The target is a plasmid stabilization protein from Devosia.

Target sequence: MPLKIKRLPLARADRLDIWLHIAADNISAADRLTDRLDEIVHRLSEFPEAGPSRPELGAGIRLYPVDNFLIFYRVAGDAIEIVRILHAARDITPDLLSD

Starting antibody Fv, each chain numbered sequentially (H: heavy, L: light, target residues unprefixed): VH: EVKLVESEGGLVQPGSSMKFSCTASGFNFELFMMAWVRQVPGKGLEWVANIFVKGDPKDYLDSLKSRFIISRDNAKNILYLQMSSLKSEDTATYYCARQDLSRGMEYWGQGTTLTVSS VL: DIVMTQSQKFMSTSVGDRVSVTCKASQNIDYFVAWYQQKPGQSPKALIYSASYRLSGVPDRFTGSGSGTDFTLTINNVQSEDLAYFCQQYYSLRSTFGGGTKLEIK

Here is the predicted structure of the unmutated complex.
């Protein structure tokens, strides 16, 4: 059974920020990337163990790579929580994944 | 660039064992699920096994799970396939592939040929 | 396991033709289908993912369509080097392939 999908506020803001940044130059490319991010979130609800565990970044934290971005997520009860979507070149610390 | 290179193939007798390796470069290997796919000469592609990022879970084609073991060494960026009790029907070209939830298997190695013959 | 059936093992065609390669899944797999081209002595080359999206560098003469159980790869302007095509479902991580369709160029 797929887990319920819960997008945390910062992850929703991240998705929008990514779209806006790319859409400034190419709306179609922005749409394709965000559609692929949404598809991966759906697939992770079915296969939550597909991404590697990163406990040093927070209890239950996992990530999954999509192009130059990392989807950070965890399983919380019957839901998959999408915590952040961050550029892979960024220094990722536990503080970025809080709240 | 993403690159997958399988180890050299071979000719073995039935009942023998063989181990293939696949060396990955050009991407962060430990972040990706991996799979083995095989192809009998002149025939179609057959999924053999896959392995999650930490080495588990693993899954296999049902007819192979008693004889084949997939494993990975994330420190060395190597995927393995250990094959035992080989039969003539295991004769095939074996490919390693990077498995992705949204795109299937975009990246493939060049393939390595196993021949099991008396 | 999900069975992918390519009912046409061989298709006769000519350079410049339009051909359609079909693939049928044994259950609803939404749009989680990939298509691969394979030339003799080479590994498979990915063409299409999510039933209809071309991978980077794939010519627009290749188009994919379908959802649910019935999927089609359409090849416009067939080239002399177009040889074999395979569908794959990746709805399941046990990612099974169709038996393949080989083009025979007249």
């Amino acid at each position: 059974m797929p887990l319920k999908i819960k997008r945390l506020p910062l992850a929703r803001a991240d998705r929008l920020d990514i779209w806006l940044h790319i859409a400034a130059d190419n709306i179609s490319a922005a749409d394709r990337l965000t559609d692929r991010l949404d598809e991966i979130v759906h697939r992770l609800s079915e296969f939550p163990e597909a991404g590697p565990s990163r406990p040093e970044l927070g209890a239950g934290i996992r990530l999954y790579p999509v192009d130059n971005f990392l989807i950070f997520y965890r399983v919380a009860g019957d839901a998959i929580e999408i915590v952040r979507i961050l550029h892979a070149a960024r220094d990722i610390t536990p503080d970025l994944l809080s709240d | 660039e993403v690159k997958l290179v399988e180890s050299e193939g071979g000719l073995v007798q039935p009942g023998s064992s063989m181990k293939f390796s696949c060396t990955a470069s050009g991407f962060n290997f430990e972040l990706f699920m991996m799979a083995w796919v095989r192809q009998v000469p002149g025939k179609g592609l057959e999924w053999v096994a896959n392995i999650f990022v930490k080495g588990d879970p693993k899954d296999y084609l049902d007819s192979l799970k008693s004889r084949f073991i997939i494993s990975r060494d994330n420190a060395k960026n190597i995927l393995y396939l250990q094959m035992s009790s080989l039969k003539s029907e295991d004769t095939a070209t074996y490919y390693c592939a990077r498995q992705d939830l949204s795109r299937g298997m975009e990246y493939w190695g060049q393939g390595t040929t196993l021949t099991v013959s008396s | 396991d999900i069975v992918m059936t390519q009912s046409q093992k061989f298709m006769s065609t000519s350079v410049g033709d339009r051909v359609s390669v079909t693939c049928k899944a044994s259950q609803n797999i939404d749009y989680f289908v990939a298509w691969y081209q394979q030339k003799p002595g080479q590994s498979p080359k990915a063409l299409i993912y999510s039933a209809s999206y071309r991978l980077s560098g794939v010519p627009d003469r290749f188009t994919g369509s379908g959802s649910g159980t019935d999927f089609t790869l359409t090849i416009n302007n067939v080239q002399s080097e177009d040889l074999a095509y395979f569908c794959q479902q990746y709805y399941s991580l046990r990612s099974t392939f169709g038996g393949g369709t080989k083009l025979e160029i007249k």

All structures are computer models, and the effects on binding are predicted from them rather than measured.

The predicted effect of the first trial, H:L101I/L:F32G, is that binding gets much weaker. H:L101, in CDR-H3, rests against R43, L44, F47, A50 and Y64, and its backbone hydrogen-bonds to R43 and Y64. Isoleucine keeps those bonds but loses F47 and A50, perhaps because it branches closer to the backbone. Glycine gives up the packing of L:F32 on E39 and R43, and H:M33 also leaves A50. Either mutation could be responsible.

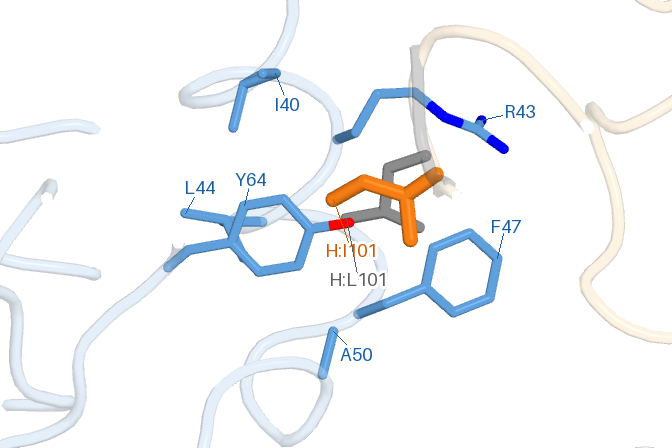
H:L101I among target I40, R43, L44, F47, A50 and Y64, with the old side chain gray, the new one orange and the target blue. Each close-up shows one of several predicted models, with close polar atoms joined by dashes; only those that persist from model to model count as bonds in the text.

As a result of H:K54W/H:L101E, predicted affinity falls sharply. The variant has no reliable docked position, so its contacts are unknown. Tryptophan removes a positive charge near R62, but glutamate puts a charge in the largely hydrophobic leucine site, a plausible cost.

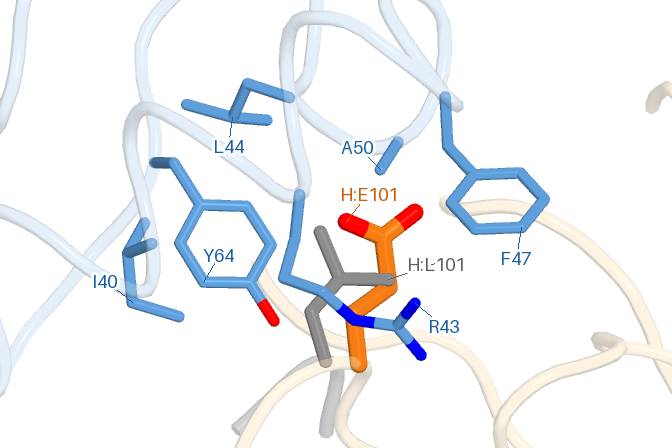
H:L101E laid onto the earlier pose, near target R43, L44, F47, A50 and Y64.

Mutant H:S102T; modelled binding is diminished. Serine and threonine both hydrogen-bond to R36 and lie against E39 and I40 on the target helix, so the contacts do not explain the drop.

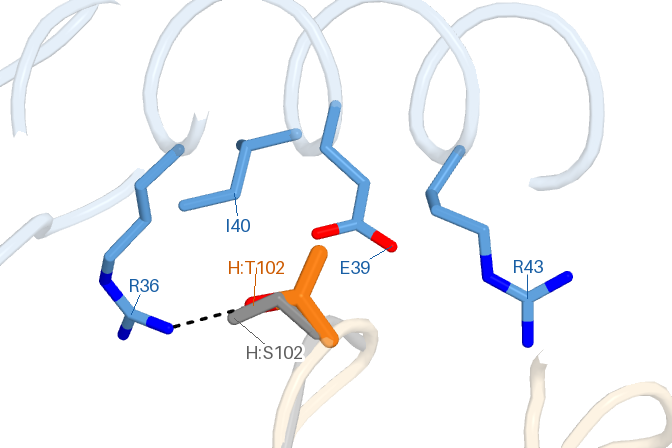
H:S102T with target R36, E39, I40 and R43.

Looked at H:D100N/L:Y90E. Predicted call: greatly reduces binding. No trustworthy pose emerges. H:D100 forms a salt bridge with R36 and a hydrogen bond with Y64, and neutral asparagine cannot supply the charge for that bridge. L:Y90, whose backbone bonds to R43, becomes acidic at the same time, so the cause is unresolved.

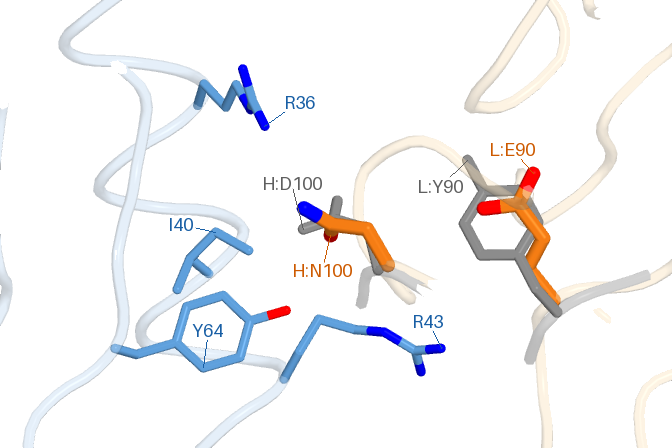
H:D100N/L:Y90E laid onto the earlier pose, with target R36, I40, R43 and Y64.

The predicted effect of L:Y31K/L:F32Y is that binding gets stronger. In CDR-L1, L:Y31 packs against E39 and hydrogen-bonds to it, whereas lysine only grazes it. L:Y32 covers E39 and R43 as phenylalanine did. A positive charge near E39 or the added hydroxyl may help, though the contacts show no clear gain. This becomes the best design so far.

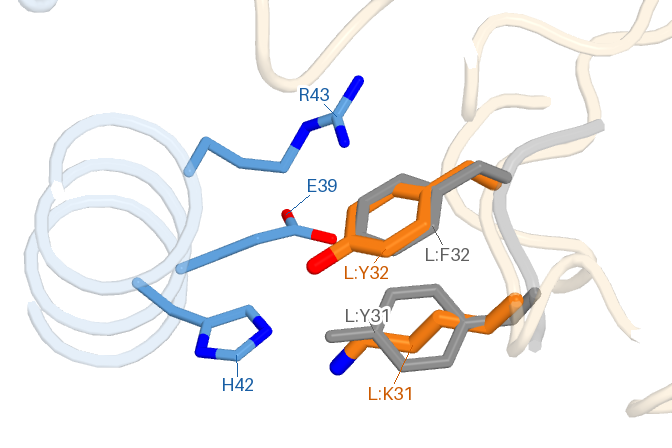
L:Y31K/L:F32Y beside target E39, H42 and R43.

With H:L101P/L:Y32F, computed affinity decreases steeply. Proline, which has no backbone NH, loses the hydrogen bond to Y64, along with the packing on L44, F47 and A50. L:F32 keeps E39 and R43 and adds H42. Since the starting design also has this phenylalanine, proline is the likelier cause.

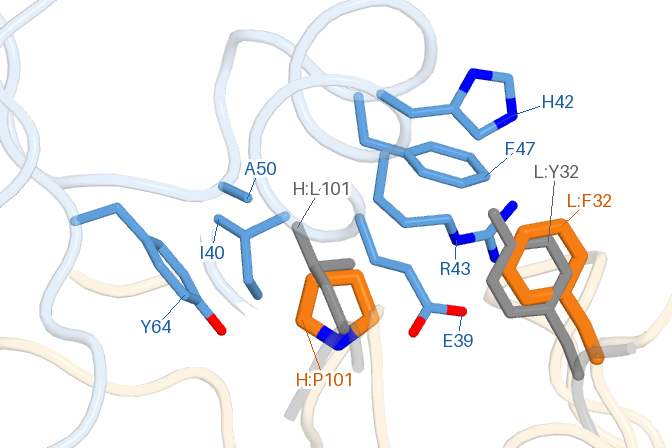
H:L101P/L:Y32F with target E39, H42, R43, F47, A50 and Y64.

Mutant H:L101F/L:K31F; predicted binding is much diminished. The model cannot place this variant with confidence. A rigid ring may be too large for the space leucine fills, but the lysine near E39 is removed too, and the effects cannot be separated.

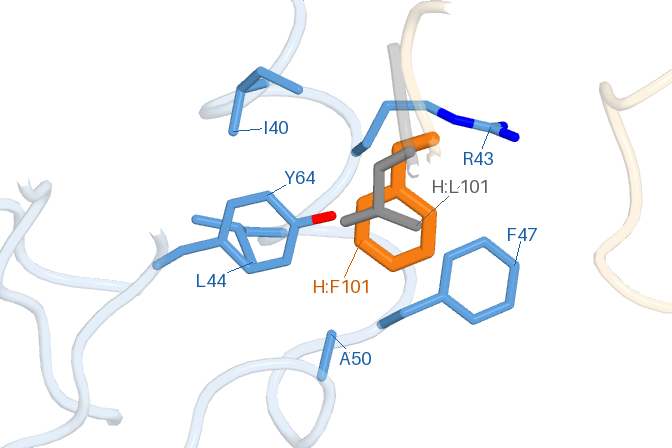
H:L101F among target I40, R43, L44, F47, A50 and Y64.

Looked at H:S102T again, now on the design carrying L:K31 and L:Y32. Predicted call: reduces binding. Threonine keeps the bond to R36 and the contact with I40, and also reaches E39, which serine here does not. Two losses with this mutation alone suggest that the extra methyl group suits the site poorly.

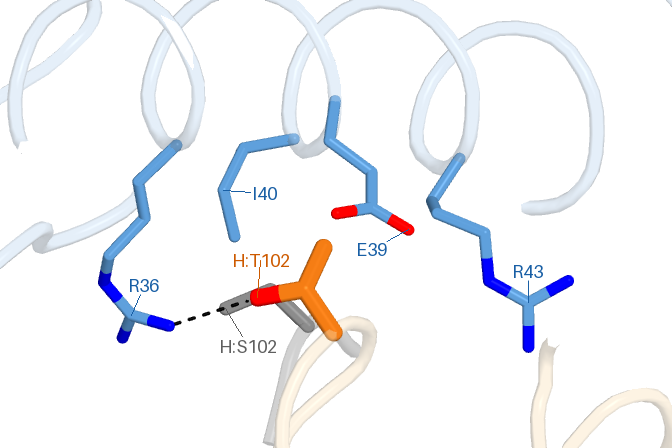
H:S102T beside target R36, E39, I40 and R43.

The expected effect of H:F32Y is that binding gets neither stronger nor weaker. Either ring in CDR-H1 lies against P65 on a target strand, and the hydroxyl finds no target partner. Phenylalanine stays.

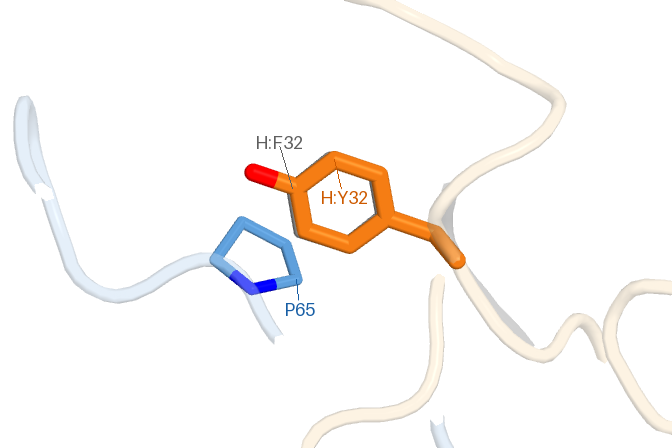
H:F32Y next to target P65.

As a result of H:R103L, predicted affinity increases. The CDR-H3 arginine packs against R36, bringing two positive charges together. Leucine keeps the packing without the charge, so relief of repulsion is the probable reason. The mutation joins the best design so far.

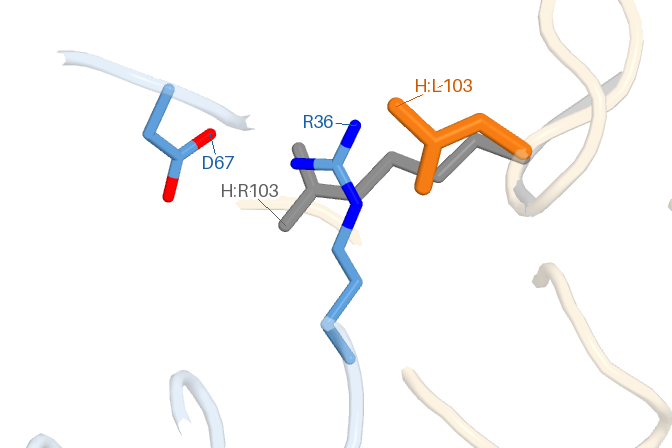
H:R103L with target R36 and D67.

Mutant L:Y49L; modelled binding is diminished. Neither residue at this framework position holds a consistent contact with the target, and L:Y53 actually gains packing on R32. The contacts leave the loss unexplained, though tyrosine may support the neighboring loops.

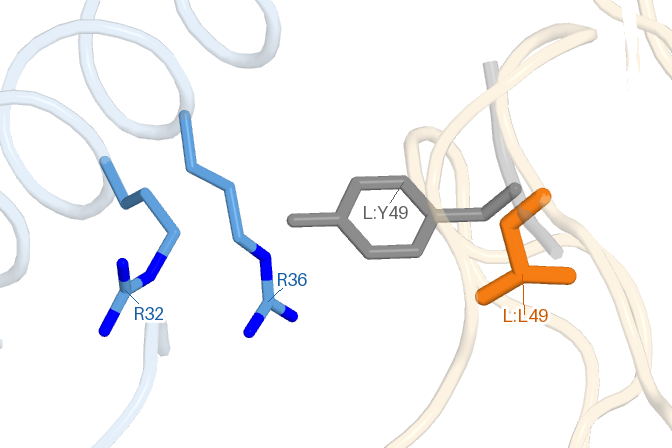
L:Y49L near target R32 and R36.

Looked at L:Y90F. Predicted call: does essentially nothing to binding. This CDR-L3 residue bonds to R43 through its backbone, which phenylalanine does equally well. The hydroxyl appears dispensable, but with no gain, tyrosine is kept.

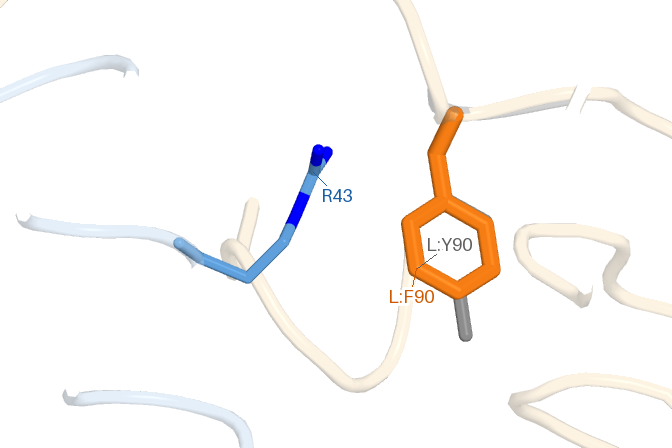
L:Y90F beside target R43.

The expected effect of L:Y53F is that binding stays about the same. The CDR-L2 tyrosine only brushes D35, and phenylalanine makes no lasting contact, so little seems to be lost. The mutation is not carried forward.

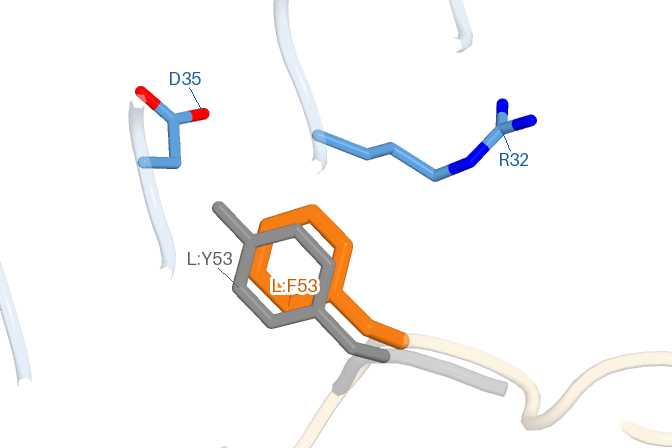
L:Y53F near target R32 and D35.

As a result of H:L101A/L:Y90E, computed affinity drops a long way. There is again no dependable pose. Alanine is probably too short to fill the leucine site, and glutamate removes the ring at L:Y90. Both trials containing L:Y90E fare badly, but each also alters CDR-H3, so neither isolates it.

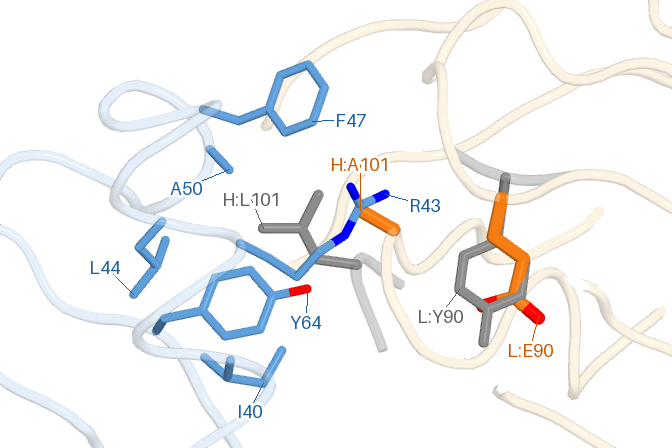
H:L101A/L:Y90E laid onto the earlier pose, with target R43, L44, F47, A50 and Y64.

Mutant H:K54D/L:Y32R; predicted binding is enhanced. By now L:Y32 hydrogen-bonds to E39 as well as packing on E39 and R43. Arginine forms a salt bridge with E39 and a hydrogen bond with H42, and still lies against R43 despite their like charges. In CDR-H2, H:K54 only skims S53, while aspartate lightly touches P52, S53 and R62, whose charge it complements. Elsewhere, L:Y49 now packs on R36 and L:Y53 on R32. Better charge matching is a reasonable explanation, though neither mutation can be credited alone. Both enter the best design so far.

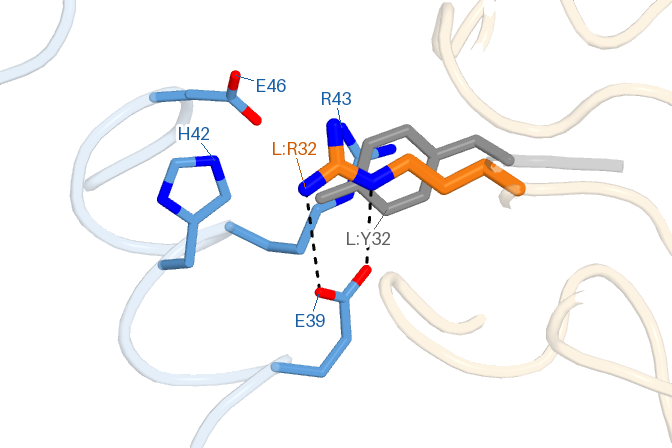
L:Y32R with target E39, H42, R43 and E46.

Looked at H:L31W/H:V53L. Predicted call: reduces binding. H:L31 sits on L63 and P65, and tryptophan keeps L63 but trades P65 for P52. H:L53 touches the same A50, G51 and P52 loop as valine. Meanwhile H:E30 loses its salt bridge with R54, and H:M33 its contact with A50. The added bulk may displace these neighbors.

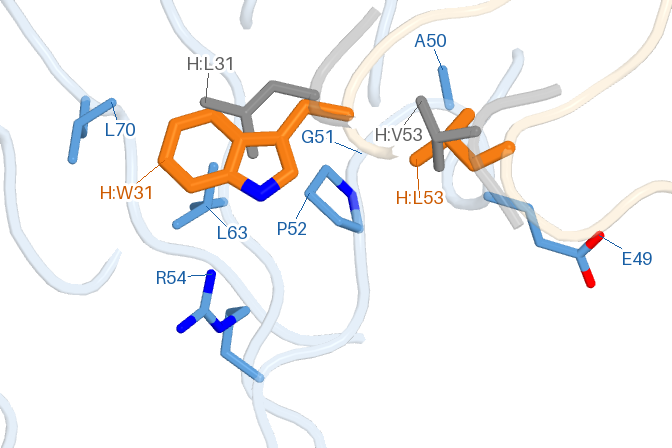
H:L31W/H:V53L with target A50, G51, P52, R54 and L63.

The predicted effect of L:Y53H/L:Y91R is little change in binding. L:Y53 at this stage packs on R32 and hydrogen-bonds to D35, while histidine only grazes R32. L:R91 keeps the backbone bond to R43 and gains a salt bridge with E46, but brings its charge close to R43. Gains and losses may cancel, and neither mutation is kept.

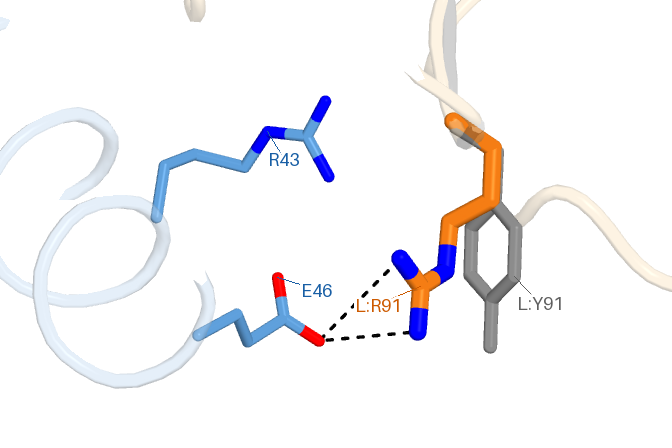
L:Y91R beside target R43 and E46.

The best design overall carries H:K54D/H:R103L/L:Y31K/L:F32R. It is predicted to bind far better than the start, and its interface is modelled with confidence.

Final sequence: VH: EVKLVESEGGLVQPGSSMKFSCTASGFNFELFMMAWVRQVPGKGLEWVANIFVDGDPKDYLDSLKSRFIISRDNAKNILYLQMSSLKSEDTATYYCARQDLSLGMEYWGQGTTLTVSS VL: DIVMTQSQKFMSTSVGDRVSVTCKASQNIDKRVAWYQQKPGQSPKALIYSASYRLSGVPDRFTGSGSGTDFTLTINNVQSEDLAYFCQQYYSLRSTFGGGTKLEIK

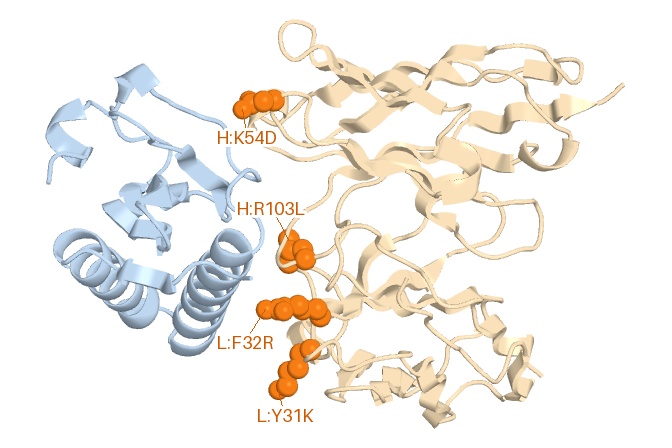
The whole final complex, with the target pale blue, the binder pale orange and the side chains that differ from the start as orange spheres.

The predictions favor a binder centered on CDR-H3. Leucine at H:101 fills the site formed by R43, L44, F47, A50 and Y64. Every replacement, whether smaller, larger, differently branched or charged, fares far worse, although each comes with a second mutation. Target R36 is best met by acidic H:D100, small polar H:S102 and uncharged H:L103.

On the light chain, the predictions favor positive charge toward E39, with L:R32 also reaching H42, while the backbones of L:Y90 and L:Y91 hold R43. Hydrophobic H:L31, H:F32, H:M33, H:F52 and H:V53 cover the strand at L63 and P65 and the loop from E49 to P52. Acidic H:E30 and H:D54 complement R54 and R62.

The models argue against arginine at H:103, threonine at H:102, leucine in place of L:Y49, and enlarging H:L31 and H:V53 together. Exchanging phenylalanine and tyrosine at H:32, L:53 or L:90 makes little predicted difference in the designs where it is tried.